Substitutions in a nanobody against a Glomeraceae DUF952 protein

The starting design was a nanobody (VHH) modelled against a DUF952 domain-containing protein from Glomeraceae. No binder was made or assayed; all structures and binding effects are predictions.

Target: MYDFKVNFLYKILLTSHELPPLSSLEIPIPLTPLDKKDGFIHLSNSTQVIQTAVRFFGNEDEILVLKISYNQNGIKENVKWEAPPELEERFPHLYGDLLIKHIIDIVQVKRLKKGGDKGFEWPEGWLET

Starting design: QVQLVESGGGLVQPGGSLRLSCAASGFDLGDYAMTWVRQAPGKGPEWIATIFGKNYLYYDDSTKGRFTISRDNAKNTLYLQMTSLKPEDTALYYCAKLRVGGDSDLMARLAYRGPGTQVTVSS

Co-folded model of the target and the binder:
Amino acid sequence: MYDFKVNFLYKILLTSHELPPLSSLEIPIPLTPLDKKDGFIHLSNSTQVIQTAVRFFGNEDEILVLKISYNQNGIKENVKWEAPPELEERFPHLYGDLLIKHIIDIVQVKRLKKGGDKGFEWPEGWLET
Amino acid sequence: QVQLVESGGGLVQPGGSLRLSCAASGFDLGDYAMTWVRQAPGKGPEWIATIFGKNYLYYDDSTKGRFTISRDNAKNTLYLQMTSLKPEDTALYYCAKLRVGGDSDLMARLAYRGPGTQVTVSS
């Protein structure tokens, strides 16, 4: 129900995050400290990723963003749309590995300097539902 | 409107050097994973190198140490510096934006791929 029109999910990483060789399709992306603690990978839909970047990454000059095809083996069947205890909005939580092969695109996004802490410079048309 | 155009290929003797250039228009190549791929006659495509951001540089082992990927974001241009060239390096060389996964076919993972520039290593 929450995923009716969802085709893509997104993961924000620090630019210092370790990435395996991008040609190594079966190698998992290392977990973030938060994902390790919570026992699942925190993902976002196209709207949520913008808010997450501002809210939790506003002190970063640049971030990495992974674009993931939702409707593929190892992703959709392992995603639960769960709300944090104090919120009603549900977020996609991946209970499984995120492999290089699951990522269809990656981009480095820069924080807007003149826009203050409100956003990042998303490539035109790159974020899709 | 998005375009990549390779240049700098040519005929060179074994042991020689070439620098390939790849001019990008319609997008900022510094924001994406950019790659060089080559294809020799009668062979499948071969990945050479990928550059992404400041911290991510990857090379195929067969050309590591001889080939160097770099870029100039101000000129929106990607480079491949080739040294110690061998006859087996003869191929059509392409630059592209790399789609990381989604398809096992290397050529299907290349976006905005240019027409390529021919490198021929022969005495």

Numbering is sequential along each chain, not by an antibody scheme. In the binder's CDR1, Asp31 paired backbones with target Gln108, and Tyr32 lay against target Val107 and Pro123. In CDR2, Phe52 covered target Leu19, Leu64 and strand residues Ile106 to Gln108, while Asn55, Tyr56 and Tyr58 hydrogen-bonded to the backbone of the target loop spanning Thr15 to Pro20. In CDR3, Lys97 formed a salt bridge with target Asp105, Val100 sat among target Leu22, Ile103 and Ile106, and Gly101 and Gly102 paired backbones with target Ile103 and Lys101, respectively. Each candidate was compared with the reference, the best design up to that point.

The substitution V100W was computed to be strongly unfavorable. The candidate could not be placed reliably on the target, so its contacts were unknown. The indole may have been too large for the hydrophobic site that valine had occupied.

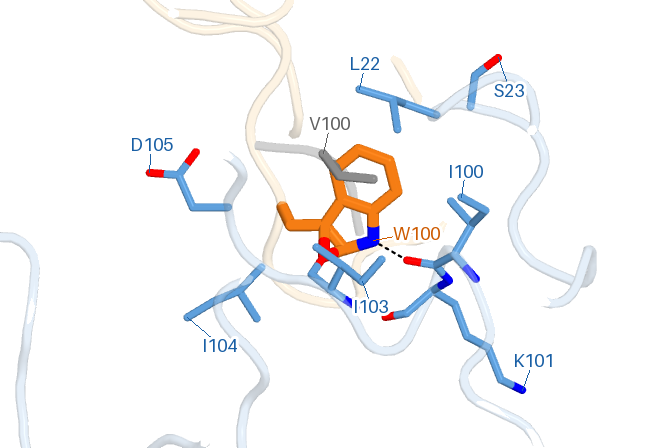
V100W near target Leu22, Ile103 and Asp105, with the old side chain gray, the new one orange and target residues blue. Only one of the repeated predictions is pictured each time, with dashes for its possible hydrogen bonds; the text counts only contacts that most of the models share.

With D31Y/R109D, predicted affinity was essentially unchanged, and the reference was kept. Tyr31 retained the backbone bond, added packing with target Val107, Val109 and Pro123, and bonded to the backbone of target Glu121. In CDR3, Asp109 lost arginine's faint contact with target Leu22 and Leu25, and binder Gly102 lost its backbone bond. Gains and losses may have cancelled.

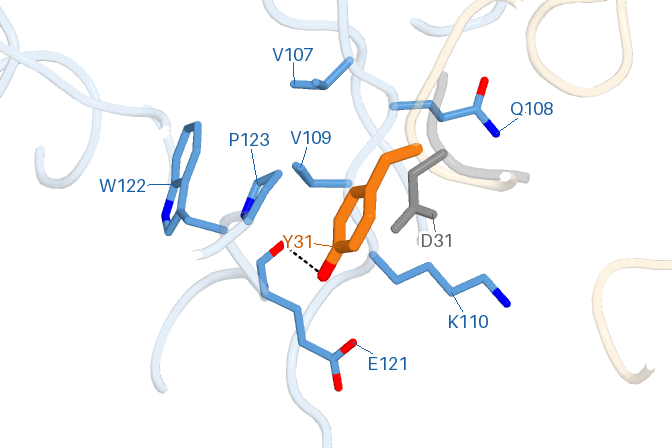
D31Y beside target Val107, Gln108, Val109, Glu121 and Pro123.

Y58P made predicted affinity fall sharply. Tyrosine had lain along target Pro20, Pro21 and Leu22 and bonded to the loop backbone, whereas proline gave no dependable binding geometry. Proline cannot donate such bonds and may also have distorted CDR2.

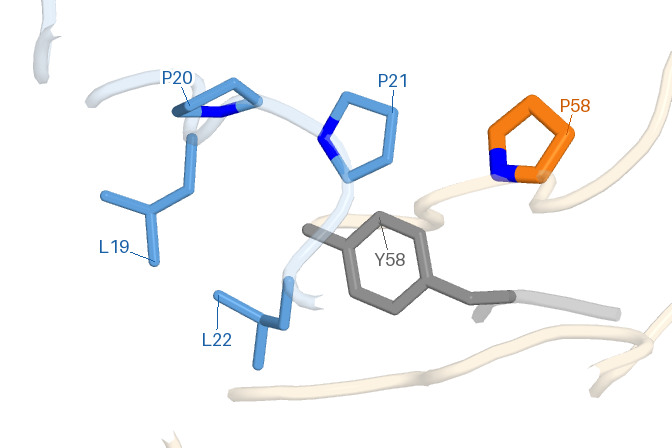
Y58P beside target Leu19, Pro20, Pro21 and Leu22.

D31V/Y56H was computed to be favorable and became the reference. Val31 kept the backbone bond to target Gln108 and added nonpolar contact with target Val107. His56 preserved tyrosine's interactions with target His17 and Leu19 but not those with Thr15 and Leu64, and binder Tyr32 left target Pro123. Neither substitution could be credited separately.

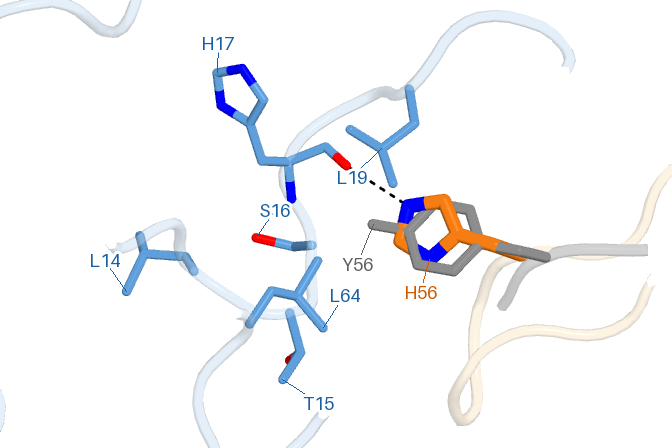
Y56H among target Thr15, His17, Leu19 and Leu64.

Predicted affinity fell with L98Y in CDR3. Tyrosine rested on target Leu22, which leucine had only grazed, but binder Arg109 lost a hydrogen bond it had by then formed to that residue's backbone. The added packing apparently did not repay the loss.

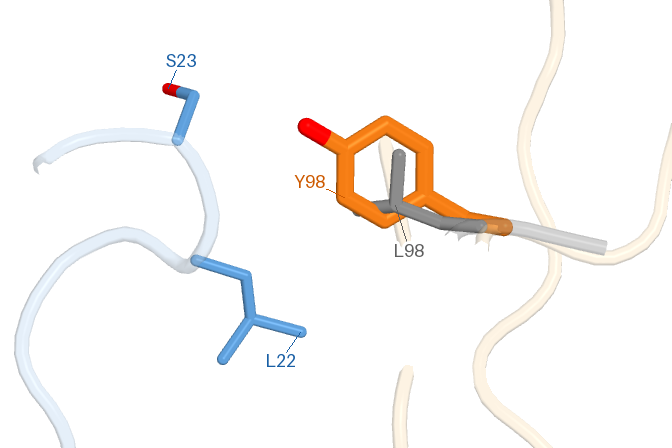
L98Y beside target Leu22 and Ser23.

D103Q, also in CDR3, was computed to be unfavorable. Both side chains merely brushed target Leu25, so the contacts did not explain the result.

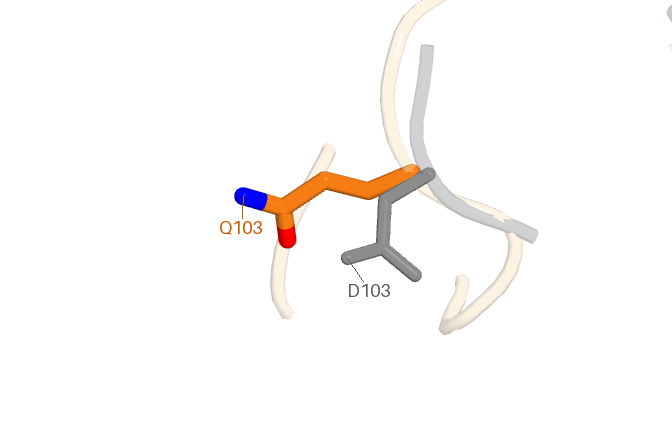
D103Q, with no target residue close enough to be drawn.

For A33T/K97R, predicted affinity fell. Thr33 in CDR1 remained as peripheral as alanine, while Arg97 lost the salt bridge to target Asp105 despite keeping the charge. Binder Phe52 also shifted from target Val107 and Gln108 toward Leu22, and new hydrogen bonds appeared elsewhere. The broken salt bridge was a plausible cause, but was not isolated.

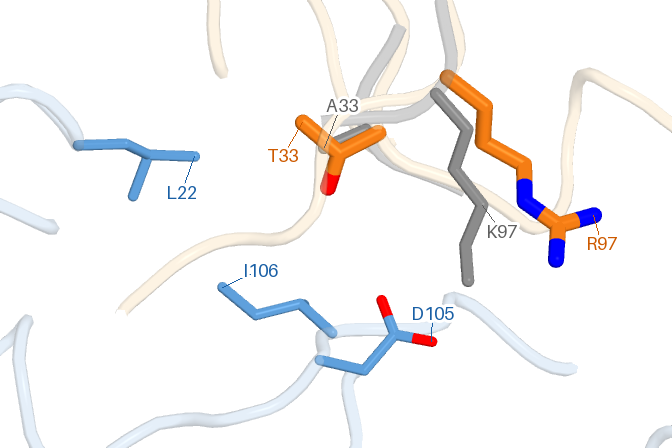
A33T/K97R near target Leu22, Asp105 and Ile106.

T50I in CDR2 raised predicted affinity greatly and was carried forward. Threonine had hardly reached target Leu22, whereas isoleucine packed against both Leu22 and Ser23. Binder Trp47, in the framework, and Arg109 also engaged target Ser23, and binder Val100 reached target Asp105, although binder Tyr58 lost part of its hold on the loop. The larger nonpolar side chain probably filled a gap.

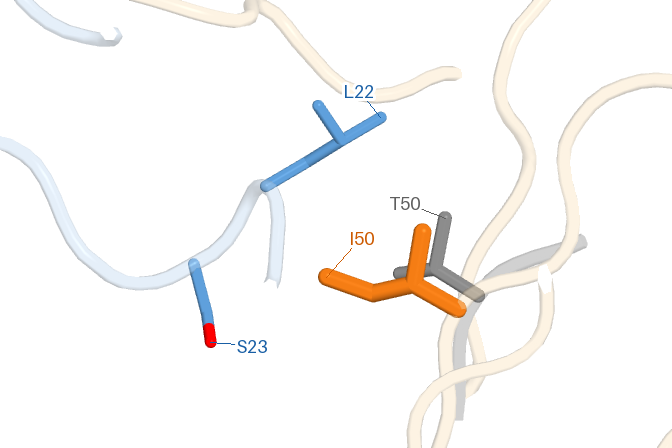
T50I beside target Leu22 and Ser23.

G101F was computed to be highly unfavorable. Phenylalanine kept glycine's backbone bond and added contact with target Ile100 and Ile103 to Ile106. However, binder Val100 came away from target Asp105 and Ile106, and binder Arg109 from target Leu25, suggesting that the ring displaced its neighbors.

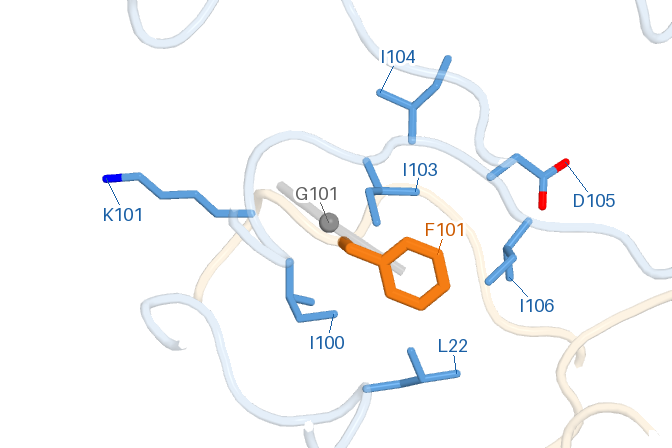
G101F among target Ile100, Ile103, Ile104, Asp105 and Ile106.

R109Y brought a steep fall in predicted affinity. Arginine had bonded to the backbone of target Leu22 and Ser23 and leaned on Leu25; tyrosine made no lasting contact. A long hydrogen-bond donor suits exposed backbone carbonyls. The earlier candidate containing R109D may have been tolerated because these bonds had not yet formed, or because D31Y compensated.

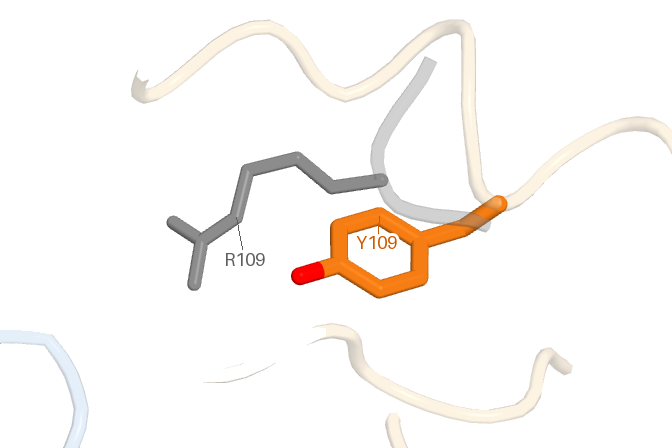
R109Y, with the old binder laid onto the new pose and no target residue near enough to be drawn.

With Y32I, predicted affinity fell markedly. Isoleucine did not maintain tyrosine's contact with target Val107, and binder Val31 lost that contact too, while binder Asn55 and Arg109 lost hydrogen bonds. The aromatic ring may have helped seat CDR1 against the strand.

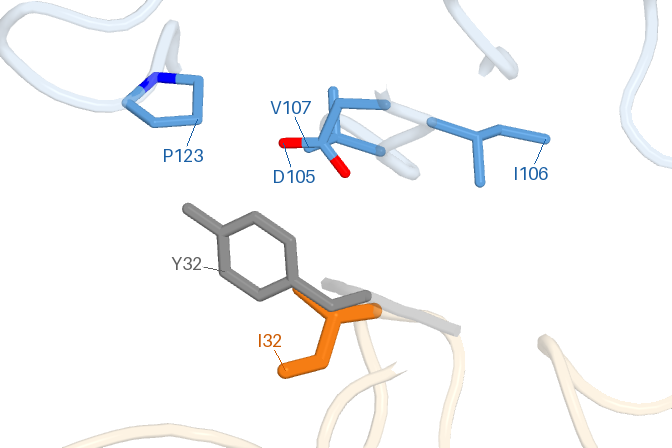
Y32I near target Asp105, Ile106, Val107 and Pro123.

The candidate A33L/V100I was computed to be very unfavorable. Leu33 packed against target Leu22 and Ile106, which alanine had scarcely met, and binder Ile100 added contact with target Leu22 and Ile100. Meanwhile, binder Trp47 and Ile50 left target Ser23, and binder Tyr58 left target Pro21. Crowding by either substitution, or both, may have pushed the loop away.

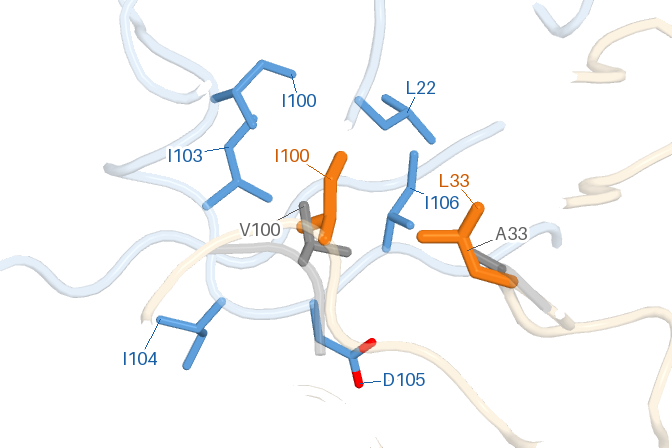
A33L/V100I near target Leu22, Ile100, Ile103 and Ile106.

L98G lowered predicted affinity substantially. Leucine lay against target Leu22 in this reference, whereas glycine only skimmed target Asp105. Binder Ile50 lost target Ser23, and binder Phe52 lost target Val107 and Gln108. Removing the side chain probably cost packing and loosened CDR3.

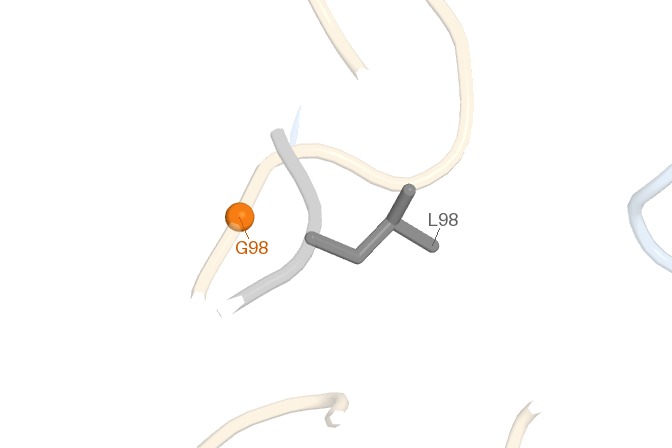
L98G, with the old binder superimposed on the new pose and no target residue within drawing distance.

Predicted affinity rose with F52L, and this candidate became the reference. Leucine kept target Leu64 and Ile106 but gave up Leu19, Val107 and Gln108. Binder Tyr58 regained its bond to the backbone of target Leu19 and its packing with Pro20 and Leu22. The smaller side chain may have let CDR2 settle more closely on the loop.

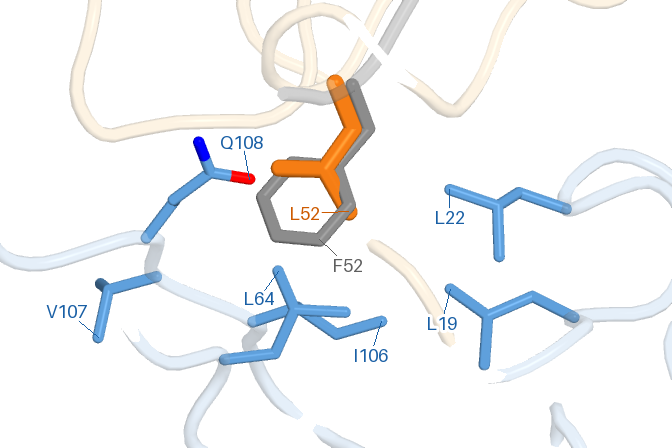
F52L among target Leu19, Leu64, Ile106, Val107 and Gln108.

L98K was computed to be strongly unfavorable. Lysine still touched target Leu22, but binder Ile50 and Arg109 both lost their interactions with target Ser23. Together with the tyrosine and glycine results, this suggested a need for a medium-sized nonpolar side chain.

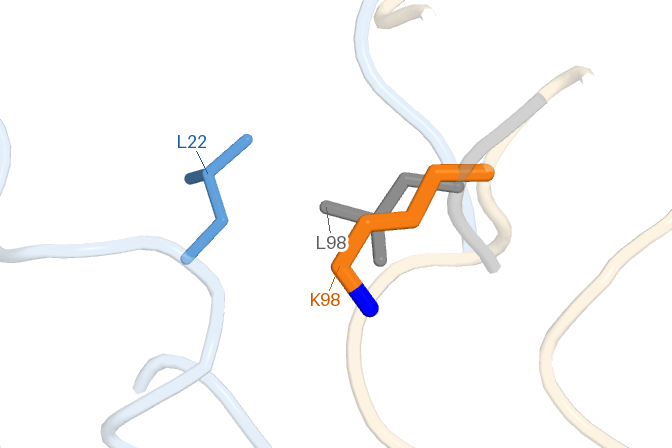
L98K beside target Leu22.

K54L in CDR2 was computed to be neutral and was not retained. Both side chains only grazed target Gln108, consistent with a position at the rim. Binder Gly102 recovered its backbone bond to target Lys101 without evident benefit.

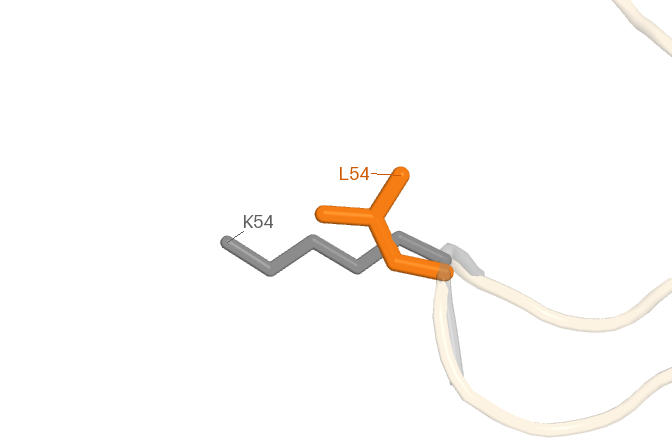
K54L, with no target residue near enough to appear.

L52W produced a large fall in predicted affinity. Tryptophan lay on target Leu19 and Leu22 instead of Leu64 and Ile106. Binder Asn55 and Tyr58 lost their bonds to the loop backbone, and binder His56 moved from target Leu19 to Thr15. The order of leucine, then phenylalanine, then tryptophan implied limited room at this site.

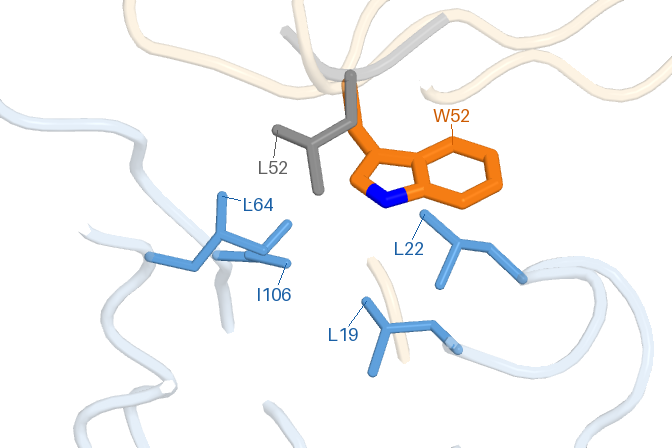
L52W among target Leu19, Leu22, Leu64 and Ile106.

The best design overall carried D31V/T50I/F52L/Y56H. Its predicted affinity was far above that of the start, and its interface was modelled with confidence.

Final design: QVQLVESGGGLVQPGGSLRLSCAASGFDLGVYAMTWVRQAPGKGPEWIAIILGKNHLYYDDSTKGRFTISRDNAKNTLYLQMTSLKPEDTALYYCAKLRVGGDSDLMARLAYRGPGTQVTVSS

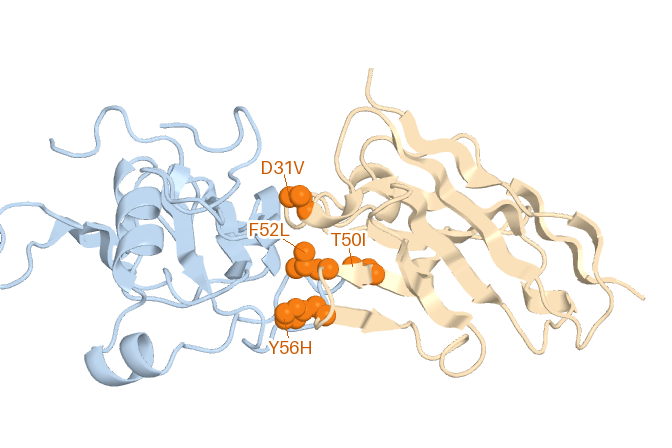
The whole final complex, with the target pale blue, the binder pale orange and the side chains that differ from the start as orange spheres.

The predictions favored a binder that held both the target strand around Ile106 and the target loop around Leu22. Medium aliphatic side chains suited the center: binder Ile50 and Leu98 against target Leu22, and binder Leu52 and Val100 against target Ile106. Around them, the favored design used Asn55, His56, Tyr58 and Arg109 to hydrogen-bond to the target's loop backbone, and Lys97 to pair with target Asp105. Binder Val31 and aromatic Tyr32 covered target Val107, while binder Val31 and compact Gly101 paired backbones near opposite ends of the strand.

The predictions disfavored bulky rings at binder positions 52, 98, 100 and 101, glycine or lysine at 98, proline at 58, isoleucine at 32, glutamine at 103 and tyrosine at 109. Extra contact at one position was generally a poor trade when it dislodged neighboring residues, particularly those holding target Leu22 and Ser23.